The target was a peptidase propeptide and YPEB domain-containing protein from Alphaproteobacteria. Its binding site spanned helix, strand and loop residues and was largely acidic, with arginines on a helical stretch and a few nonpolar side chains.

Target sequence: MKHLILAAPFVLLVATPALADDRPPTPDERVRIEAALRGEGYTSWGSIELDDNRVWEVDDAIDDEGKEWDLELDTQSLAISKKDD

The binder was an antibody Fv, starting from these sequences: VH: EVQLVQSGAEVKKPGASVKVSCKASGYTFTNGYIHWVRQAPGQGLEWIGGIKPKNGKTKYRQKFQGRVTMTADTSTSTVYMELSSLRSEDTAVYYCARKYLEPRPGGVTMFIGVWGQGTLVTVSS VL: DVQVTQSPSSLSASVGDRVTITCRSSQSLLSGYGSNSLSWYLHKPGKAPQLLIYEASTRASGVPDRFSGSGSGTDFTLTISSLQPEDFATYYCMQQEENPLTFGQGTKVEIK

Predicted starting complex, target first:
Amino acid sequence: MKHLILAAPFVLLVATPALADDRPPTPDERVRIEAALRGEGYTSWGSIELDDNRVWEVDDAIDDEGKEWDLELDTQSLAISKKDD
Amino acid sequence: EVQLVQSGAEVKKPGASVKVSCKASGYTFTNGYIHWVRQAPGQGLEWIGGIKPKNGKTKYRQKFQGRVTMTADTSTSTVYMELSSLRSEDTAVYYCARKYLEPRPGGVTMFIGVWGQGTLVTVSS
Amino acid sequence: DVQVTQSPSSLSASVGDRVTITCRSSQSLLSGYGSNSLSWYLHKPGKAPQLLIYEASTRASGVPDRFSGSGSGTDFTLTISSLQPEDFATYYCMQQEENPLTFGQGTKVEIK
Repeated sequence: MKHLILAAPFVLLVATPALADDRPPTPDERVRIEAALRGEGYTSWGSIELDDNRVWEVDDAIDDEGKEWDLELDTQSLAISKKDD
Repeated sequence: EVQLVQSGAEVKKPGASVKVSCKASGYTFTNGYIHWVRQAPGQGLEWIGGIKPKNGKTKYRQKFQGRVTMTADTSTSTVYMELSSLRSEDTAVYYCARKYLEPRPGGVTMFIGVWGQGTLVTVSS
Repeated sequence: DVQVTQSPSSLSASVGDRVTITCRSSQSLLSGYGSNSLSWYLHKPGKAPQLLIYEASTRASGVPDRFSGSGSGTDFTLTISSLQPEDFATYYCMQQEENPLTFGQGTKVEIK
């Protein structure tokens, strides 16, 4: 008797639109992220959110020259991995 | 002086969509978010979400995710909020508001200080 | 979400009275750059909300000095030192430390 394994067809998965459901940092995460931001010379920032467990998004980070940036920080090292003006 | 001028009142049926405009006058859009806040009759203020006009980035409150779309047209200094699948509980005055950046020693401060005049949206059968 | 809770929900007062409204946050609003991300608004029916206080204690431009804000962390206070006829309105605190932005339920100040 042949075991029929219902192999789901390999369909090219069309990327579904990601529903944006970011989470805020925990208190411990926030302390570390904010310390990293201060260490890089940022003097203020807006919201900090975890984007799909991929990166920390920091909106409206203000550098020591008063210029505004949107930042992405690596979740492990907290290094700035992307910086958009 | 910055002013935000919103489109006029709307009457809609349940299941329809509404698109409210918010035009900045007295400046060209800069960095920062334009926020949308509503107040239903007899209720407090409720944040809906915001858009950063420079790059189109949006943040939506979870309860509106999937029903709200915010867009910006930087050439006309106008942002839009569209709310779909309207229900009677969506009857409210809708406000746009601008986040300011104020210089201070060592950086800037951020606050929401300029509000549009409000747009009444009535959802009734 | 960060909850902010106002007290009282309503009060009756006379012109000249000192009025105190409190706002308590479910978590600290003291940001990592040393500012409290808490604002106070005045709101009258048919009008846009008006910013009174930002960063817990800084009066917005053009706001009379009878309005003052104080507090840090989780506990904040708006004080009106001598209530004027134009001050009968609903007052809201708002936090902007964390999305979603959240408002207190409001404090309605009514003429006695």

All structures and changes in binding described here were predicted, and none was measured. HC and LC mark the antibody's heavy and light chains, and residues without either prefix belong to the target. Numbering is sequential along each chain. Each round mutated the incumbent, the best design up to that point.

Round 1 combined HC G106A with LC G32H. HC Gly106, in CDR-H3, had only grazed Thr43, while LC Gly32, in CDR-L1, had hydrogen-bonded through its backbone to Glu34 and Arg38. The pair was predicted to impair binding and was dropped. No reliable pose emerged. Histidine may have crowded the helix, but neither mutation was tested alone.

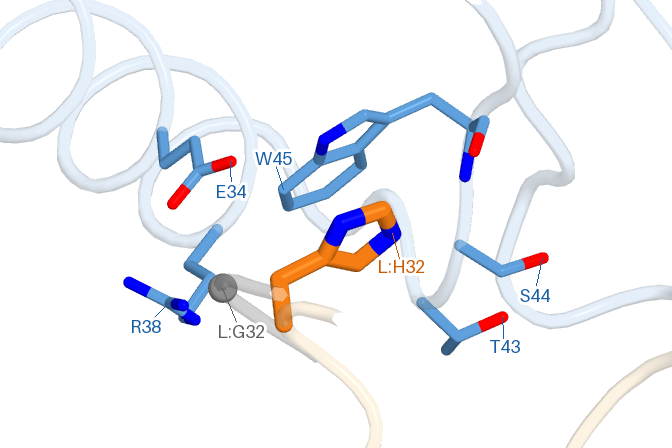
LC G32H is shown near Glu34, Arg38 and Trp45, with the old side chain gray, the new one orange and target residues blue. Each close-up shows one of several predicted models, with close polar atoms joined by dashes; the discussion ignores those that don't recur across predictions.

Round 2 tried LC G32D at the same helix contact, along with HC K99G, which removed a CDR-H3 lysine lightly touching Asp60. Computed binding went down, and the starting design stayed. The variant could not be placed confidently, although an aspartate beside Glu34 could plausibly be repelled.

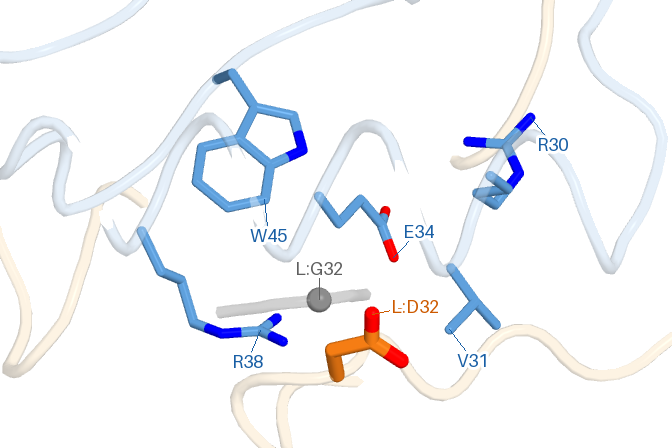
LC G32D is overlaid on the earlier pose, near Arg30, Glu34 and Arg38.

Round 3 paired LC G32Y with HC K52Y, replacing a CDR-H2 lysine that had formed a salt bridge with Asp70. This variant was predicted to bind worse and was set aside. Its geometry was uncertain, leaving both the lost charge and the added bulk by the helix as possible causes.

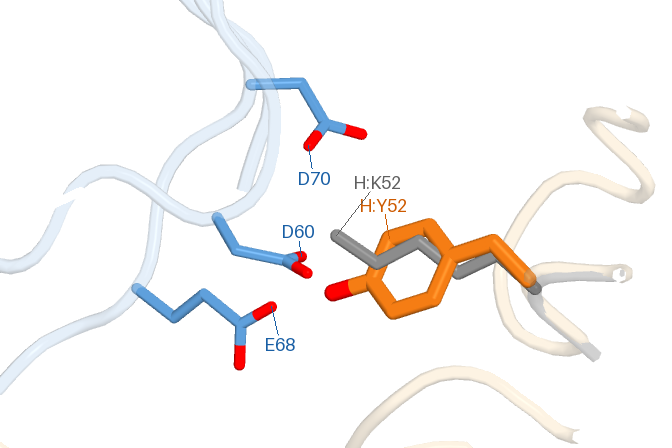
HC K52Y is overlaid on the earlier pose, beside Asp60, Glu68 and Asp70.

Round 4 introduced HC N55G and LC N99P. HC Asn55, in CDR-H2, had no consistent partner, whereas LC Asn99, in CDR-L3, had hydrogen-bonded to Glu49. The combination was predicted to be harmful and was not kept. There was no dependable structure to inspect, but proline cannot donate that hydrogen bond, and either mutation could have altered loop shape.

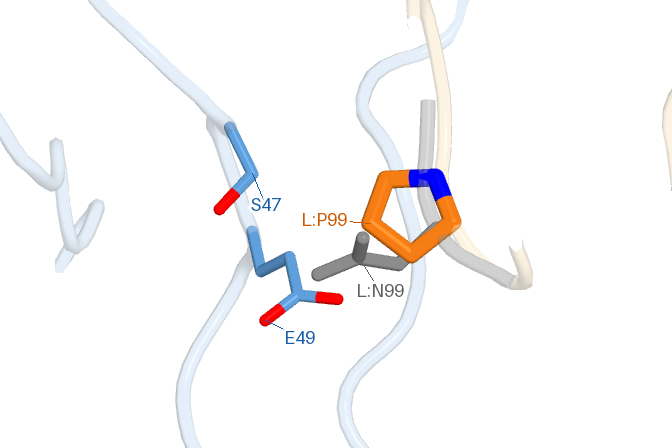
LC N99P is overlaid on the earlier pose, next to Ser47 and Glu49.

Round 5 made HC K59E, HC G106Y and HC V108R. HC Lys59, in CDR-H2, had formed salt bridges with Asp22, Glu49 and Glu57. In CDR-H3, HC Gly106 had brushed Thr43, and HC Val108 had rested against Ile62 with its backbone bonded to Ser44. Computed binding fell, leaving the incumbent unchanged. The pose was unresolved. Charge reversal within an acidic cluster was a likely liability, though its share could not be separated.

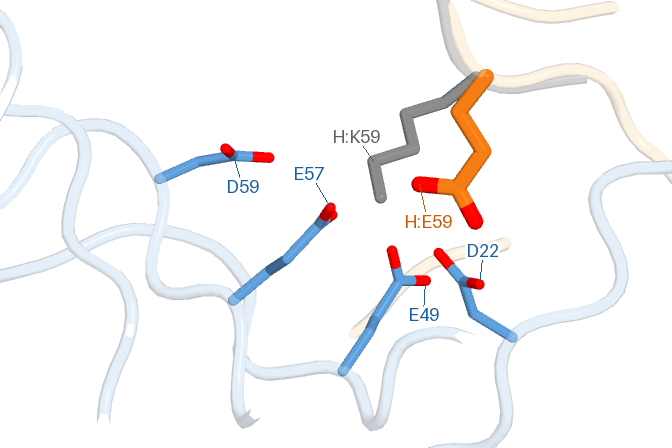
HC K59E is overlaid on the earlier pose, among Asp22, Glu49, Glu57 and Asp59.

Round 6 tested HC M110R alone, at a CDR-H3 methionine that had lain against Trp45. It was predicted to improve binding greatly, and the variant became the incumbent. The arginine kept the Trp45 contact and added hydrogen bonds to Ser44 and the Asp60 backbone, while HC Leu101 settled against Asp60. Arginine probably suited this spot because its long stem can pack like methionine while its charged tip donates hydrogen bonds to an acidic surface.

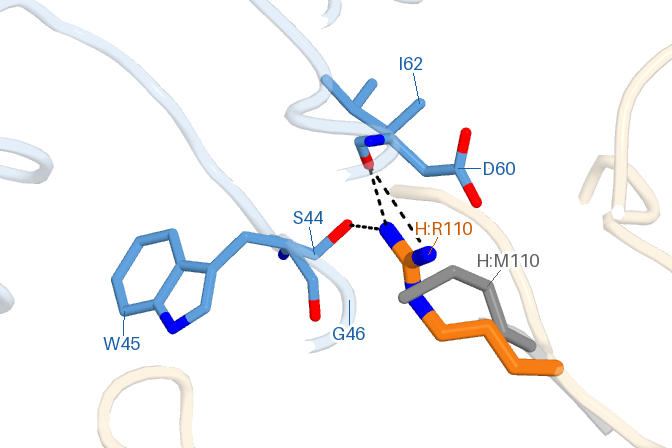
HC M110R is shown with Ser44, Trp45, Gly46 and Asp60.

Round 7 made LC N99I, where the incumbent's asparagine now only skimmed Ser47 and Glu49. The mutation was predicted to impair binding and was discarded. Isoleucine did pack against Glu49, but covering a carboxylate with a group unable to hydrogen-bond may have cost more than the contact returned.

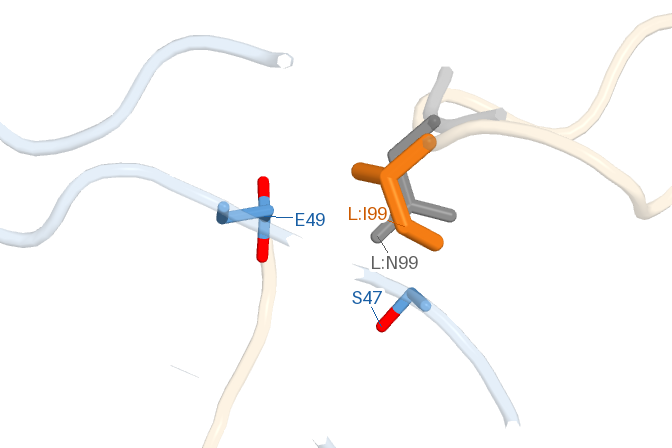
LC N99I is shown beside Ser47 and Glu49.

Round 8 combined LC Y33D and LC E98Q. LC Tyr33, in CDR-L1, had covered Thr43, Ser44 and Trp45 and hydrogen-bonded to the Trp45 backbone. LC Glu98, in CDR-L3, had touched Pro24 and formed a salt bridge with Arg30. Computed binding went down sharply, so neither was retained. No trustworthy pose resulted, and losing the ring, the charge pair or both could have been responsible.

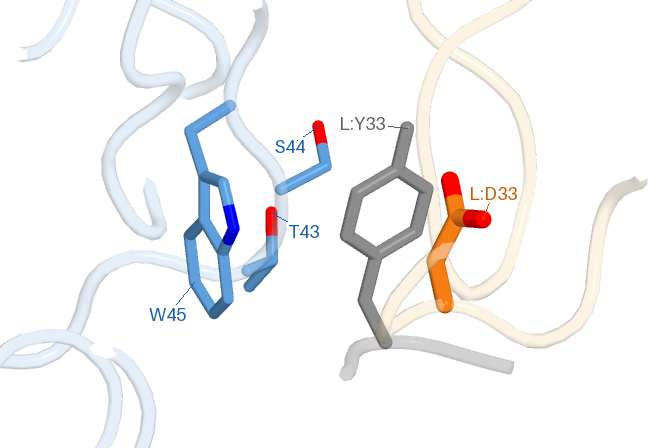
LC Y33D is shown with Thr43, Ser44 and Trp45.

Round 9 brought in HC N31T and HC L101Y. HC Asn31, in CDR-H1, had packed and hydrogen-bonded with Glu68, and HC Leu101, in CDR-H3, had leaned on Asp60. The variant was predicted to bind far worse and was dropped. Its contacts could not be assigned. Threonine may have missed Glu68, or tyrosine may have been too large for the space by Asp60.

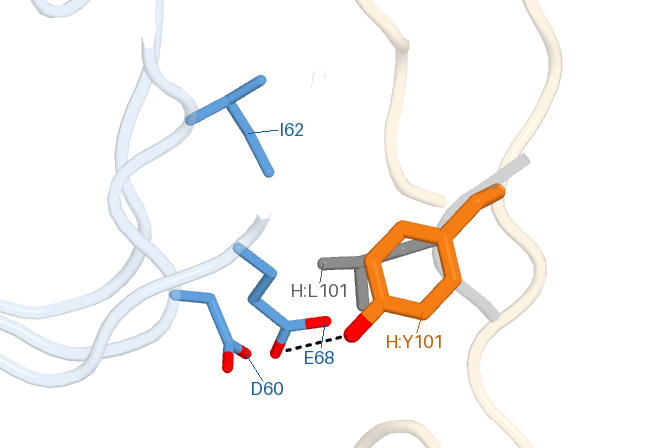
HC L101Y is shown near Asp60, Ile62 and Glu68.

Round 10 joined HC V108T to LC L30Y. The valine had contacted Ile62, while the CDR-L1 leucine had no stable target contact. Together they were predicted to be very harmful, and the incumbent stood. With no reliable pose, the cause remained open: threonine puts a hydroxyl into a nonpolar contact, but the tyrosine could also have disturbed its own loop.

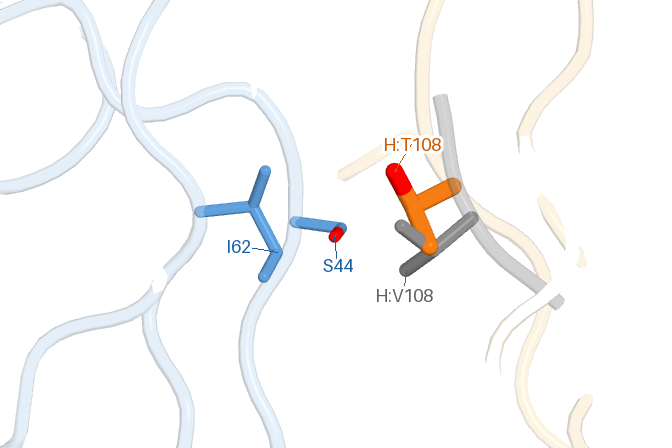
HC V108T is shown beside Ser44 and Ile62.

Round 11 tried HC P103R with LC E97Y. HC Pro103, in CDR-H3, had lacked a steady partner. LC Glu97, in CDR-L3, had formed a salt bridge with Arg30 but sat near the like-charged Glu34. Computed binding went up, and both mutations entered the incumbent. HC Arg103 hydrogen-bonded to the Gly66 backbone, and LC Tyr97 packed and hydrogen-bonded with Arg30. Elsewhere, HC Lys99 gained a salt bridge to Asp60, and HC Asn55 lost a hydrogen bond it had by then made to Asp70. The new contacts and relief of repulsion may both have contributed.

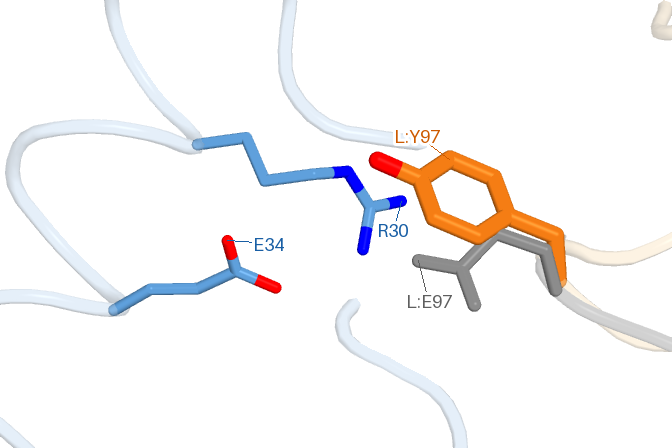
LC E97Y is shown with Arg30 and Glu34.

Round 12 made LC Y33D by itself, replacing the ring that lay across Thr43, Ser44 and Trp45. It was predicted to impair binding severely and was rejected. Aspartate made only glancing contact with Thr43 and Ser44. HC Arg110 picked up a hydrogen bond to the Trp45 backbone, apparently too little to offset the missing aromatic packing.

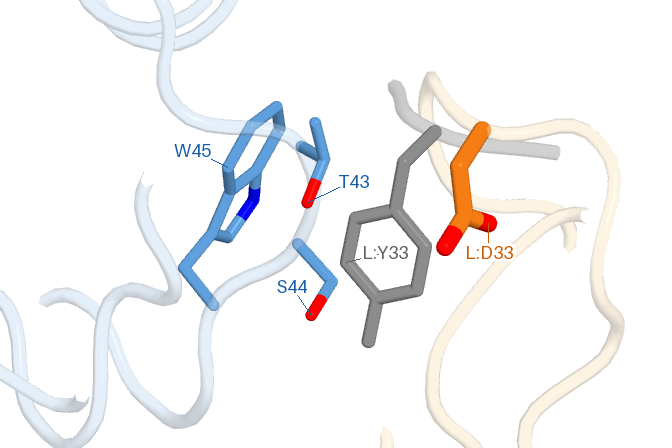
LC Y33D is shown against Thr43, Ser44 and Trp45.

Round 13 combined HC Y33L, LC G32A and LC Y97L. HC Tyr33, in CDR-H1, had packed and hydrogen-bonded with Asp59, as LC Tyr97 had with Arg30, and the LC Gly32 backbone had bonded to Glu34 and Arg38. The variant was predicted to bind better and became the incumbent. LC Ala32 kept the Glu34 bond, lost the one to Arg38 and nestled against Glu34 and Trp45. LC Leu97 still rested on Arg30, while HC Leu33 had no lasting contact. HC Lys57 lost a salt bridge to Asp59, and HC Leu101 lost its packing with Glu68. These changes, mostly losses, did not readily explain the gain.

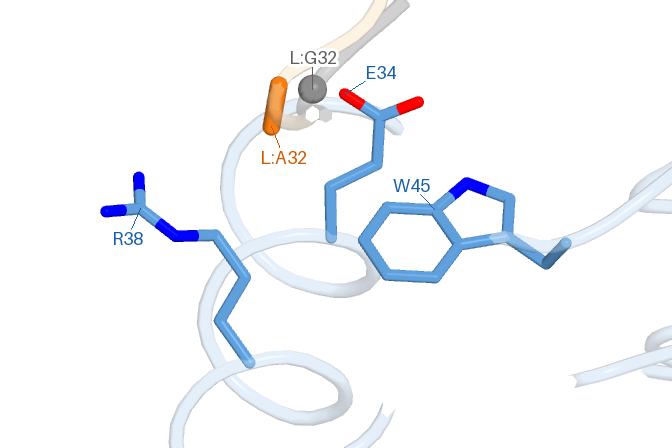
LC G32A is shown among Glu34, Arg38 and Trp45.

Round 14 made the reversion LC A32G, removing the methyl group from the residue touching Glu34 and Trp45. Computed binding stayed about level, so the incumbent kept its alanine. Glycine again made backbone hydrogen bonds to Glu34 and Arg38. Either small residue seemed to fit, suggesting that the previous gain came from HC Y33L, LC Y97L or both.

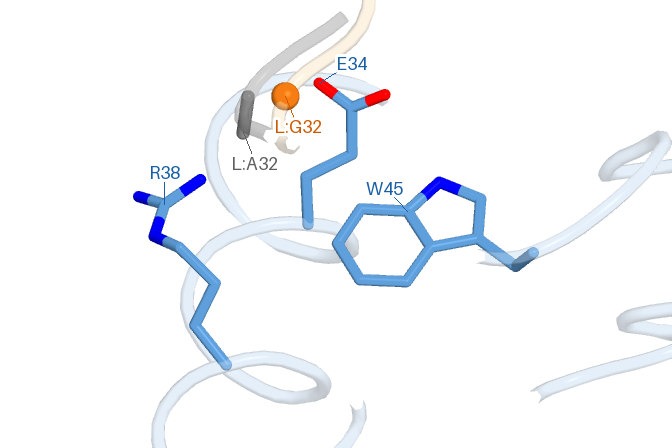
LC A32G is shown among Glu34, Arg38 and Trp45.

Round 15 applied LC Y33D to this incumbent, whose tyrosine still spanned Thr43 to Trp45 and bonded to the Trp45 backbone. Computed binding dropped steeply, and tyrosine was retained. The aspartate made no persistent contact. HC Arg110 gained a bond to the Trp45 backbone but stopped packing against Ser44, and LC Ala32 lost Trp45, so the ring probably supported neighbouring contacts as well as its own.

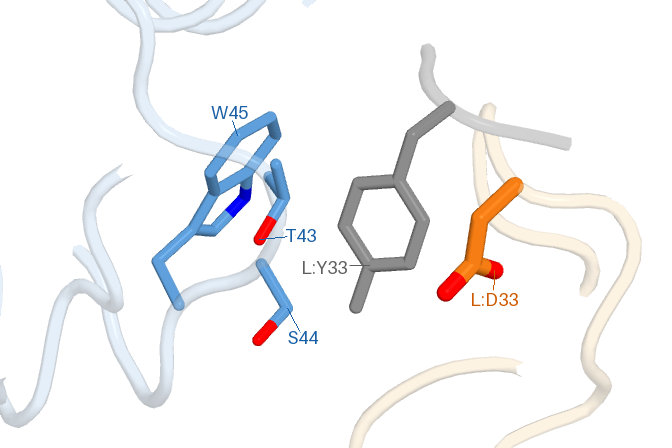
LC Y33D is shown alongside Thr43, Ser44 and Trp45.

Round 16 introduced HC K57H, HC L101H and LC E98D. HC Lys57, in CDR-H2, had formed a salt bridge with Glu57, HC Leu101 had touched Asp60, and LC Glu98 had engaged Pro24 and Arg30. The set was predicted to be very harmful and was not adopted. HC His57 had no steady partner, HC His101 hydrogen-bonded to Asp60 and Glu68 and packed against the latter, and LC Asp98 preserved the glutamate's contacts. The lost Glu57 salt bridge was a plausible cause, though it was not isolated. New hydrogen bonds did not guarantee better predicted binding.

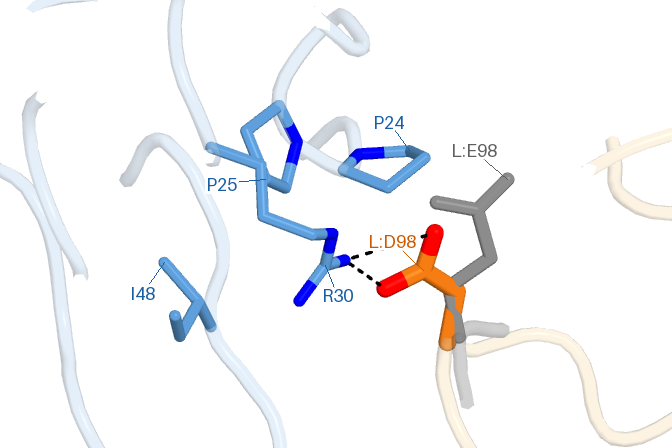
LC E98D is shown with Pro24, Pro25, Arg30 and Ile48.

The best design overall came from round 13 and was predicted to bind far better than the start, with a confidently modelled interface. Relative to the start, it carried HC Y33L, HC P103R, HC M110R, LC G32A and LC E97L.

Final sequences: VH: EVQLVQSGAEVKKPGASVKVSCKASGYTFTNGLIHWVRQAPGQGLEWIGGIKPKNGKTKYRQKFQGRVTMTADTSTSTVYMELSSLRSEDTAVYYCARKYLERRPGGVTRFIGVWGQGTLVTVSS VL: DVQVTQSPSSLSASVGDRVTITCRSSQSLLSAYGSNSLSWYLHKPGKAPQLLIYEASTRASGVPDRFSGSGSGTDFTLTISSLQPEDFATYYCMQQLENPLTFGQGTKVEIK

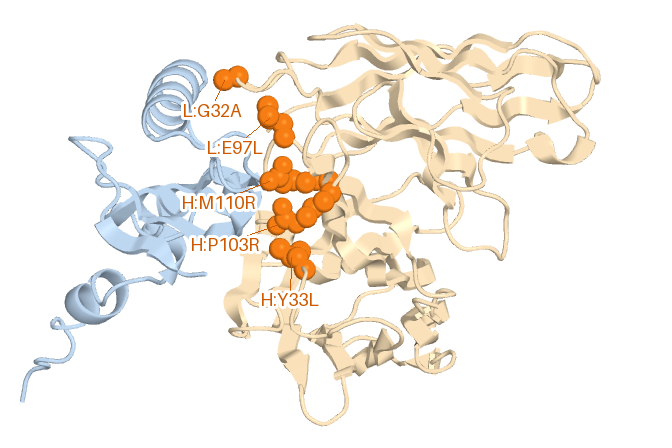
The final complex is shown with the target pale blue, the binder pale orange and the side chains that differ from the start as orange spheres.

The predictions favored a binder that gripped the Thr43 to Gly46 stretch with a tyrosine at LC 33 and an arginine at HC 110, the choices best supported by single mutations. Around that core, they favored positive charge facing the acidic surface: HC Lys52 by Asp70, HC Lys57 by Glu57, and HC Lys59 among Asp22, Glu49 and Glu57, with HC Arg103 reaching the Gly66 backbone. Aliphatic side chains served at HC 101 and HC 108, and Arg30 was best met by LC Glu98 with an uncharged packing residue at LC 97, although these preferences all rested on combined mutations. LC 32 suited glycine or alanine, and LC 99 a polar asparagine. The predictions argued most clearly against trading the LC Tyr33 ring for aspartate, and also against a nonpolar residue at LC 99. More tentatively, they disfavored anything larger than alanine at LC 32 and the removal or reversal of the CDR-H2 positive charges.